User: The target is a glutaredoxin domain-containing protein from Opitutaceae: MPRVLRPVLYVAPGSSSCLESIRMLTEAQVDYVQHDVSREPAARSALLHEIGRLTVPTLVWGRHTLVDYCDWELVQFVRQHRPRG

The starting design is an 88-residue minibinder: SKEERIANAARRMGFTVIRIEKVTRGEVEKIYNGPLPESIKGHEKAYRVTMRDKKGRKKIIYVPADAKDIEEKVEELVRKNEEMMKKA

The predicted pose of the binder on its target:
């Protein structure tokens, strides 16, 4: 049973897609954890375990993972995982 | 080919096509491990289209491999996503 309720965003420096993801999650007020795979060996290992490659941005939310995505996919993914108010 | 028709349709809408990959529903479910893109629900195969808009931003659509009117489906998928972003 997964105990992680907060989404995890894997990022790396110099990626405009990562910056866009950070902006969108922040604007949507999603409480998430950010890990930089270029600076954190443990995060790099975790990402490789999750998807088998170092693709960023990667967003893990519960049992679902979004890899190599665009903003269209991110908006839909957030909507699908947000608790109903 | 269906790939060429898809690429041409996307280009007509102002996108630069980066890659088109034929994927199965199982492959998409494995990567996402959850909800499928709406456009491929009920379909076994799709084309995953990676493209860039005029500002160079990455965009992705999934076109069902058995779509009857490929050009119309590409336009529909782009417009639905753009409408979703206006509401967000």
């Amino acid at each position: 049973m997964p105990r992680v309720l907060r989404p995890v965003l894997y990022v790396a420096p110099g990626s405009s897609s990562c910056l866009e993801s950070i902006r969108m999650l922040t604007e949507a007020q999603v409480d998430y954890v950010q890990h930089d795979v270029s600076r954190e060996p443990a995060a790099r290992s975790a990402l490789l375990h999750e998807i088998g490659r170092l693709t960023v941005p990667t967003l893990v939310w519960g049992r679902h993972t979004l890899v190599d995505y665009c903003d269209w996919e991110l908006v839909q993914f957030v909507r699908q995982h947000r608790p109903r108010g | 080919s269906k790939e060429e028709r898809i690429a041409n349709a996307a280009r007509r809408m102002g996108f630069t096509v980066i890659r088109i990959e034929k994927v199965t529903r199982g492959e998409v479910e494995k990567i996402y491990n959850g909800p499928l893109p709406e456009s491929i629900k009920g379909h076994e195969k799709a084309y995953r289209v990676t493209m860039r808009d005029k500002k160079g931003r990455k965009k992705i659509i999934y076109v069902p491999a058995d779509a009857k009117d490929i050009e119309e489906k590409v336009e529909e998928l782009v417009r639905k996503n753009e409408e979703m972003m206006k509401k967000a």

How does it sit on the target?

Advisor: The binder surrounds target Trp72 with Phe15, Met51, Lys59 and Ile61, plus Val78, Asn81, Met84 and Met85 from its third helix. Its Arg19, Arg48 and Lys58 form salt bridges with target Asp68, while its Lys59 pairs with target Asp71. All structures and outcomes here are predictions, with no measurements behind them.

User: What does I60E+Y62E do?

Advisor: It brings a large predicted loss. In the binder's third strand, Ile60 rests against target Tyr69, Cys70 and Glu73, and Tyr62 grazes that same glutamate. The variant cannot be placed reliably. Two new negative charges probably suit this acidic patch poorly, though neither mutation is tested alone.

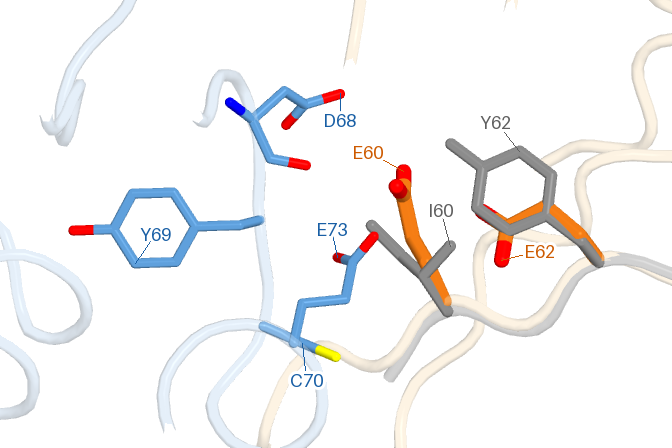
I60E+Y62E laid onto the earlier pose, with old side chains gray, new ones orange, and target Asp68, Tyr69, Cys70 and Glu73 blue. Throughout, dashed lines are the polar contacts of just the one model drawn; the discussion ignores those that don't recur across predictions.

User: What about E82D?

Advisor: It is predicted to destabilize the complex severely. Glu82, in the binder's third helix, only brushes target Trp72, and the variant has no dependable pose. Aspartate keeps the charge but favors helices less, which may matter; the contacts themselves do not explain the loss.

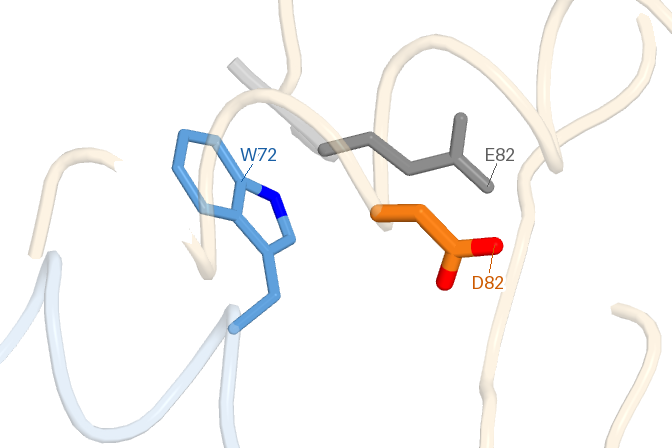
E82D beside target Trp72.

User: And G34N?

Advisor: This is a predicted gain. Binder Gly34, in a loop, scarcely reaches target His64, whereas Asn34 makes a backbone-to-backbone hydrogen bond with target Thr65. Since that bond uses no side chain, asparagine may help by shaping the loop to meet the target's strand. G34N is carried forward in the running best.

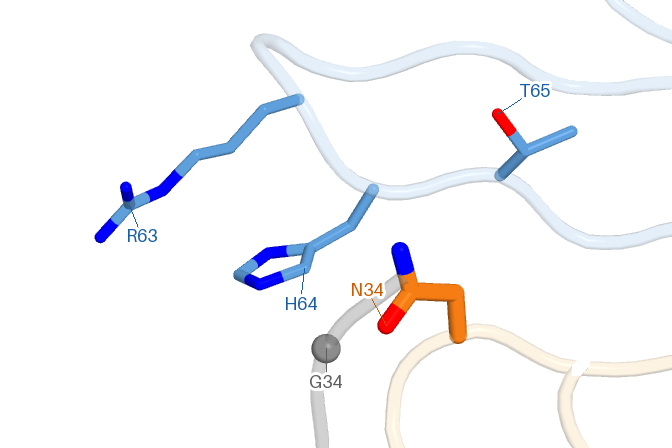
G34N with target Arg63, His64 and Thr65.

User: How does Y32W+K58Q fare?

Advisor: The predicted loss is large. Binder Tyr32, in the second helix, shares a backbone hydrogen bond with target Val67 and lies against target Asp68, the salt-bridge partner of binder Lys58. No trustworthy pose emerges for the variant. Glutamine lacks the charge for that bridge and tryptophan may crowd the site, so either could contribute.

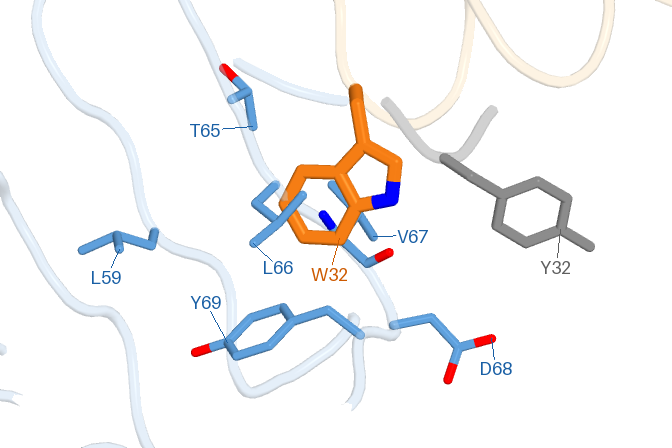
Y32W laid onto the earlier pose, near target Thr65, Leu66, Val67, Asp68 and Tyr69.

User: What happens with K87S+A88W?

Advisor: The pair is predicted to stabilize the complex. At the binder's C-terminal end, Lys87 and Ala88 hardly engage the target. Ser87 now hydrogen-bonds to target Arg79 through both backbone and side chain, and Trp88 settles against target Met24, Ala28, Val75 and Val78.

The broad indole ring plausibly covers a hydrophobic patch that alanine is too small to fill, although the credit cannot be divided. Binder Asn34 loses its backbone bond to target Thr65. Both mutations join G34N in the running best.

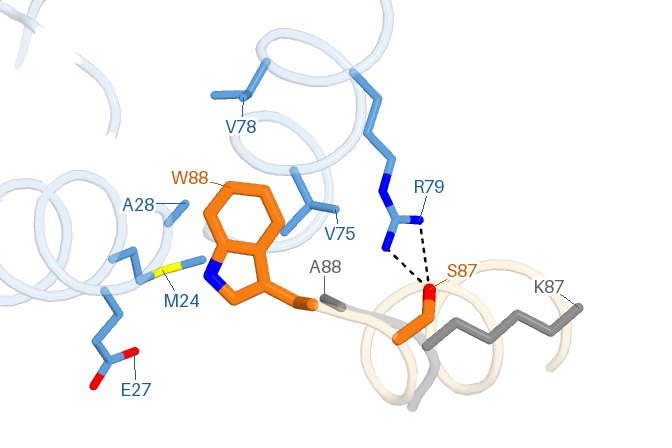
K87S+A88W with target Met24, Ala28, Val75, Val78 and Arg79.

User: What comes of N34G+W88A?

Advisor: A large predicted loss. Binder Asn34, which in the running best bonds to the backbone of target Val67, gives way to a glycine that skims target His64 and Thr65. Binder Ala88 gives up the tryptophan's packing, keeping only faint contact with target Val75 and Arg79. Ser87 therefore seems unable to sustain the gains alone.

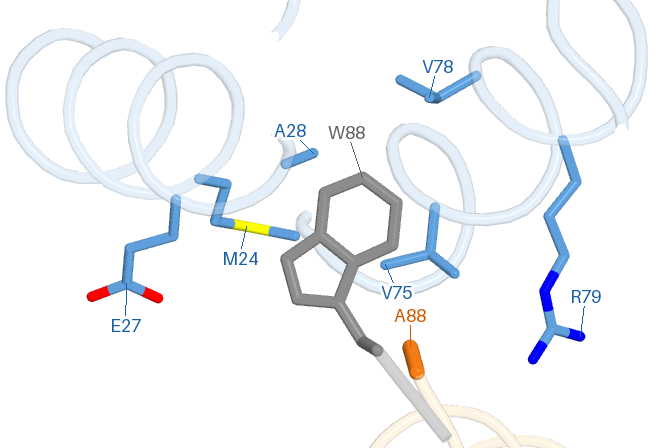
W88A with target Met24, Ala28, Val75, Val78 and Arg79.

User: And P35V+K58I?

Advisor: This is predicted to be strongly destabilizing. The binder's loop residue Pro35 leans on target Phe77, and its Lys58 pairs with target Asp68. The variant's placement is too uncertain to give new contacts. Isoleucine cannot keep the salt bridge, and valine may loosen a loop that proline restrains.

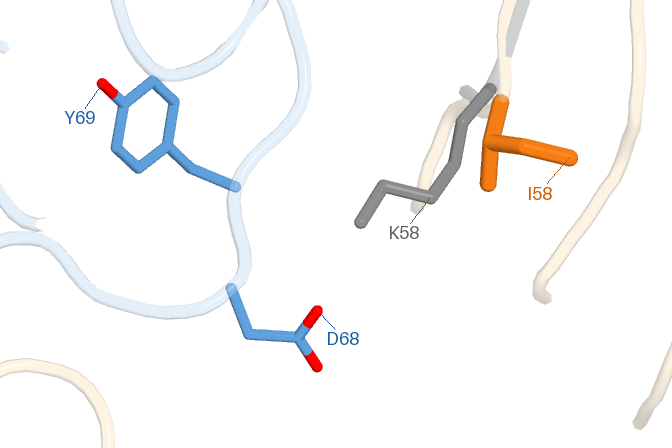
K58I laid onto the earlier pose, beside target Asp68 and Tyr69.

User: How about P35I+E38Y?

Advisor: It gives a predicted loss. Binder Ile35 keeps proline's contact with target Phe77 and adds target His64 and Gln80. In the same loop, Tyr38 presses on target Gln76, which the glutamate only grazes, and binder Asn33 gains a hydrogen bond to the backbone of target Arg63. These added contacts do not explain the result; losing proline's rigidity might offset them.

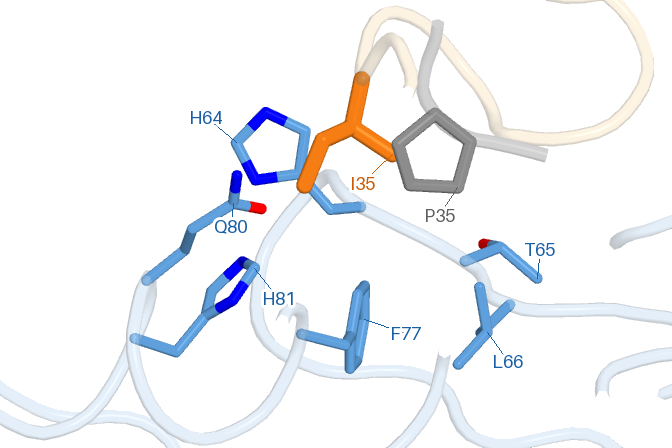
P35I with target His64, Phe77 and Gln80.

User: What does E38T do?

Advisor: The prediction is essentially unchanged. Binder Glu38 has only a marginal contact with target Gln76, and Thr38 has no lasting contact at all, suggesting that the glutamate contributes little. The running best keeps Glu38.

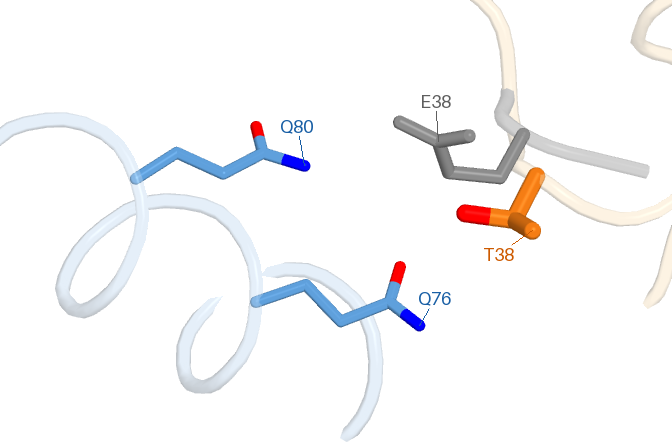
E38T near target Gln76 and Gln80.

User: What about K58W+M84F?

Advisor: Together they cause a large predicted loss. Binder Trp58 trades the salt bridge with target Asp68 for glancing contact with target Cys70 and Asp71. In the binder's third helix, Met84 lies across target Trp72, Val75 and Gln76 and makes a backbone hydrogen bond to target Arg79; Phe84 only packs against that glutamine and arginine.

Binder Tyr32, Asn33 and Asn34 gain contacts, but apparently these cannot replace the charge pair and methionine's flexible fit.

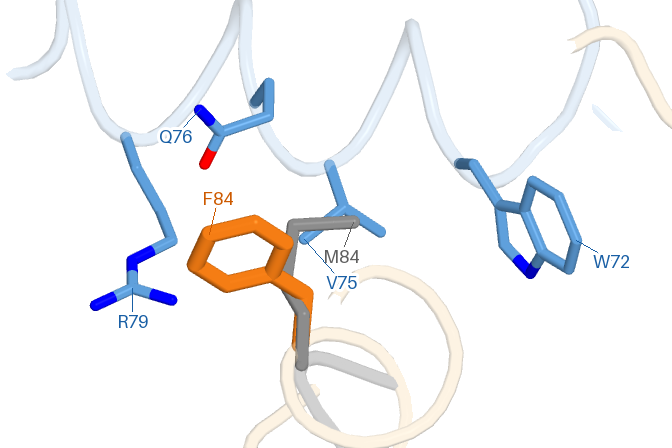
M84F with target Trp72, Val75, Gln76 and Arg79.

User: And K59Y?

Advisor: It is predicted to destabilize the complex greatly. Lys59, in the binder's third strand, does two jobs, pairing with target Asp71 and lying against target Trp72. With tyrosine, no reliable pose is found. A ring could offer packing but no positive charge, so this single mutation suggests that the site needs a slender, basic side chain.

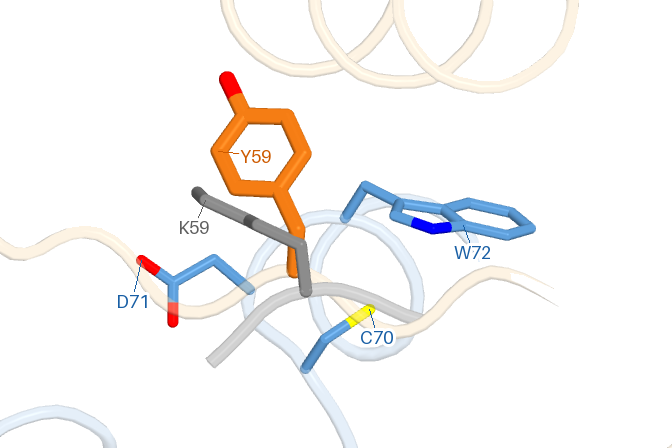
K59Y with target Cys70, Asp71 and Trp72.

User: How does K58I+V78M turn out?

Advisor: As a large predicted loss, with the binder sitting differently. Its Ile58 meets target Glu20 and Asp71 in place of the bridge to target Asp68. Binder Val78 helps enclose target Trp72, but Met78 merely brushes target Ser16. The new contacts probably reflect the displaced binder more than any local fit.

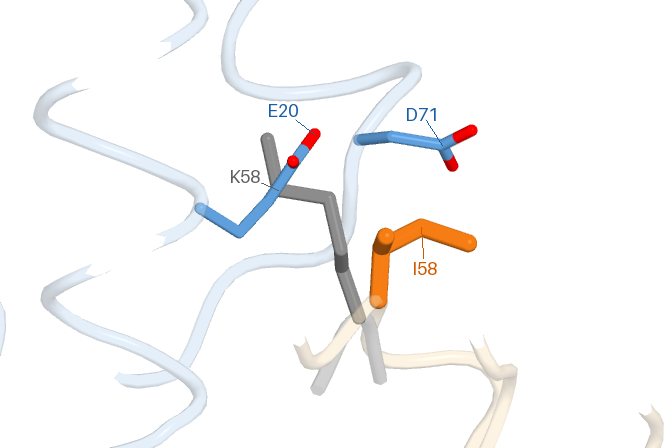
K58I with the old binder laid onto the new pose, near target Glu20 and Asp71.

User: What follows from F15W+E38S?

Advisor: A predicted loss. Binder loop position 15 contacts target Trp72 with either ring, while Ser38 drops the binder's faint contact with target Gln76. Since E38T is neutral, the bulkier Trp15 is the likelier cause, but it is not isolated and the contacts show no clear reason.

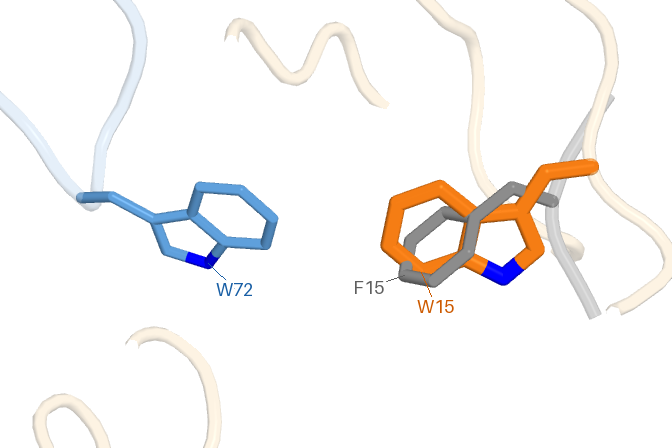
F15W beside target Trp72.

User: And R48M+M84Y?

Advisor: Predicted stability falls sharply. Arg48, in the binder's second strand, bridges to target Asp68, whereas Met48 holds no steady contact. Binder Tyr84 retains target Gln76 and the backbone bond to target Arg79 but leaves target Trp72 and Val75, much as phenylalanine does. Both losses may matter, even though binder Met85 picks up target Met24.

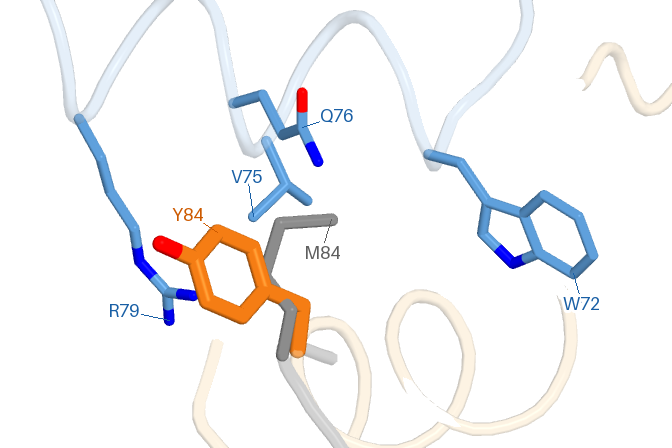
M84Y with target Trp72, Val75, Gln76 and Arg79.

User: What does K59F+V78W do?

Advisor: It produces a large predicted loss. Binder Lys59 and Val78 both flank target Trp72, and the variant has no credible placement. Phenylalanine, like tyrosine, cannot form the salt bridge to target Asp71. That could be enough to explain the outcome, so any crowding from the new tryptophan remains a guess.

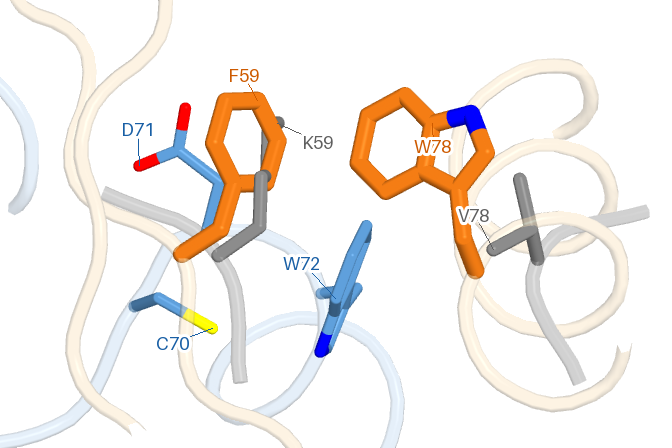
K59F+V78W with target Cys70, Asp71 and Trp72.

User: How about V23L+I31Q?

Advisor: This variant earns a predicted gain. Binder position 23, in the first strand, has no steady target contact either way, and position 31, in the second helix, keeps its backbone hydrogen bond to target Arg53.

The differences appear next door: binder Tyr32 gains a backbone bond with target Val67 and packing against target Asp68, while binder Asn33 meets target Leu66. The mutations may act indirectly, seating this segment along the target's strand. Both enter the running best.

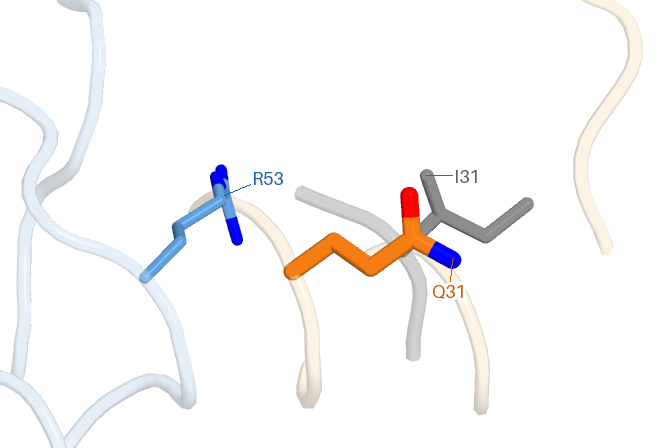
I31Q beside target Arg53.

User: And K59R?

Advisor: It makes no appreciable predicted difference. Binder Arg59 preserves both the salt bridge to target Asp71 and the packing against target Trp72, consistent with either long, basic side chain serving here. Lys59 stays.

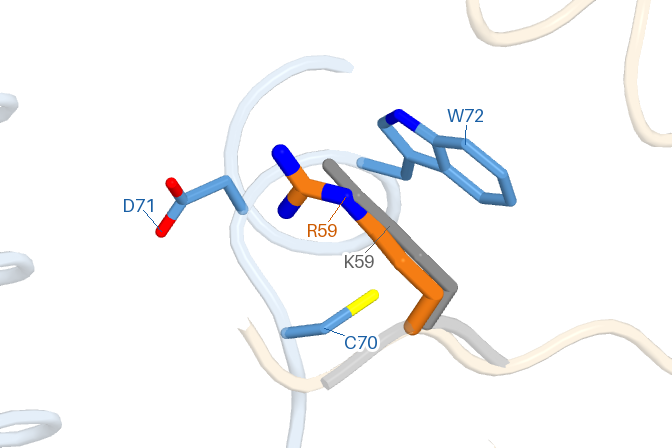
K59R with target Cys70, Asp71 and Trp72.

User: Which design is best overall?

Advisor: The one carrying V23L+I31Q+G34N+K87S+A88W, a large predicted gain over the start with a confidently modelled interface: SKEERIANAARRMGFTVIRIEKLTRGEVEKQYNNPLPESIKGHEKAYRVTMRDKKGRKKIIYVPADAKDIEEKVEELVRKNEEMMKSW

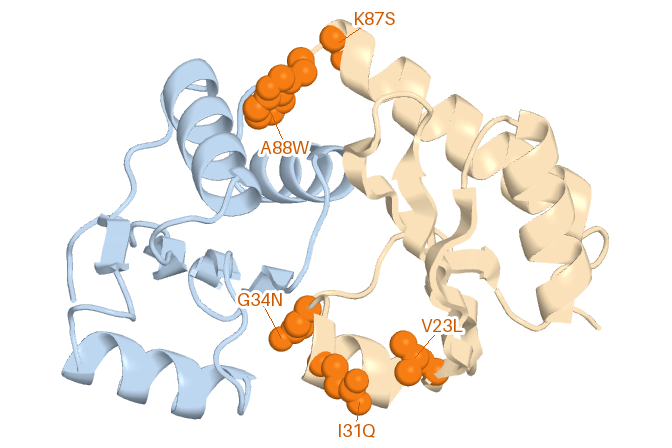
The whole final complex, with the target pale blue, the binder pale orange and side chains that differ from the start as orange spheres.

User: What does this target want from a binder?

Advisor: The predictions favor positive charge facing its aspartates: binder Arg19, Arg48 and Lys58 at target Asp68, and lysine or arginine at binder position 59 for target Asp71. They also favor keeping the snug, largely hydrophobic enclosure of target Trp72, including binder Phe15, Val78 and Met84, with binder Ile60 alongside.

At the edges, they favor binder residues 32 to 34 pairing their backbone with the target's strand, and binder Ser87 and Trp88 together engaging target Arg79 and the hydrophobic patch beside it.

They argue against removing the basic side chains, putting acids at binder positions 60 and 62, enlarging residues around target Trp72, or replacing binder Pro35, though most of that evidence comes from paired mutations. Even the conservative E82D is strongly disfavored, and extra contacts alone do not ensure a predicted gain.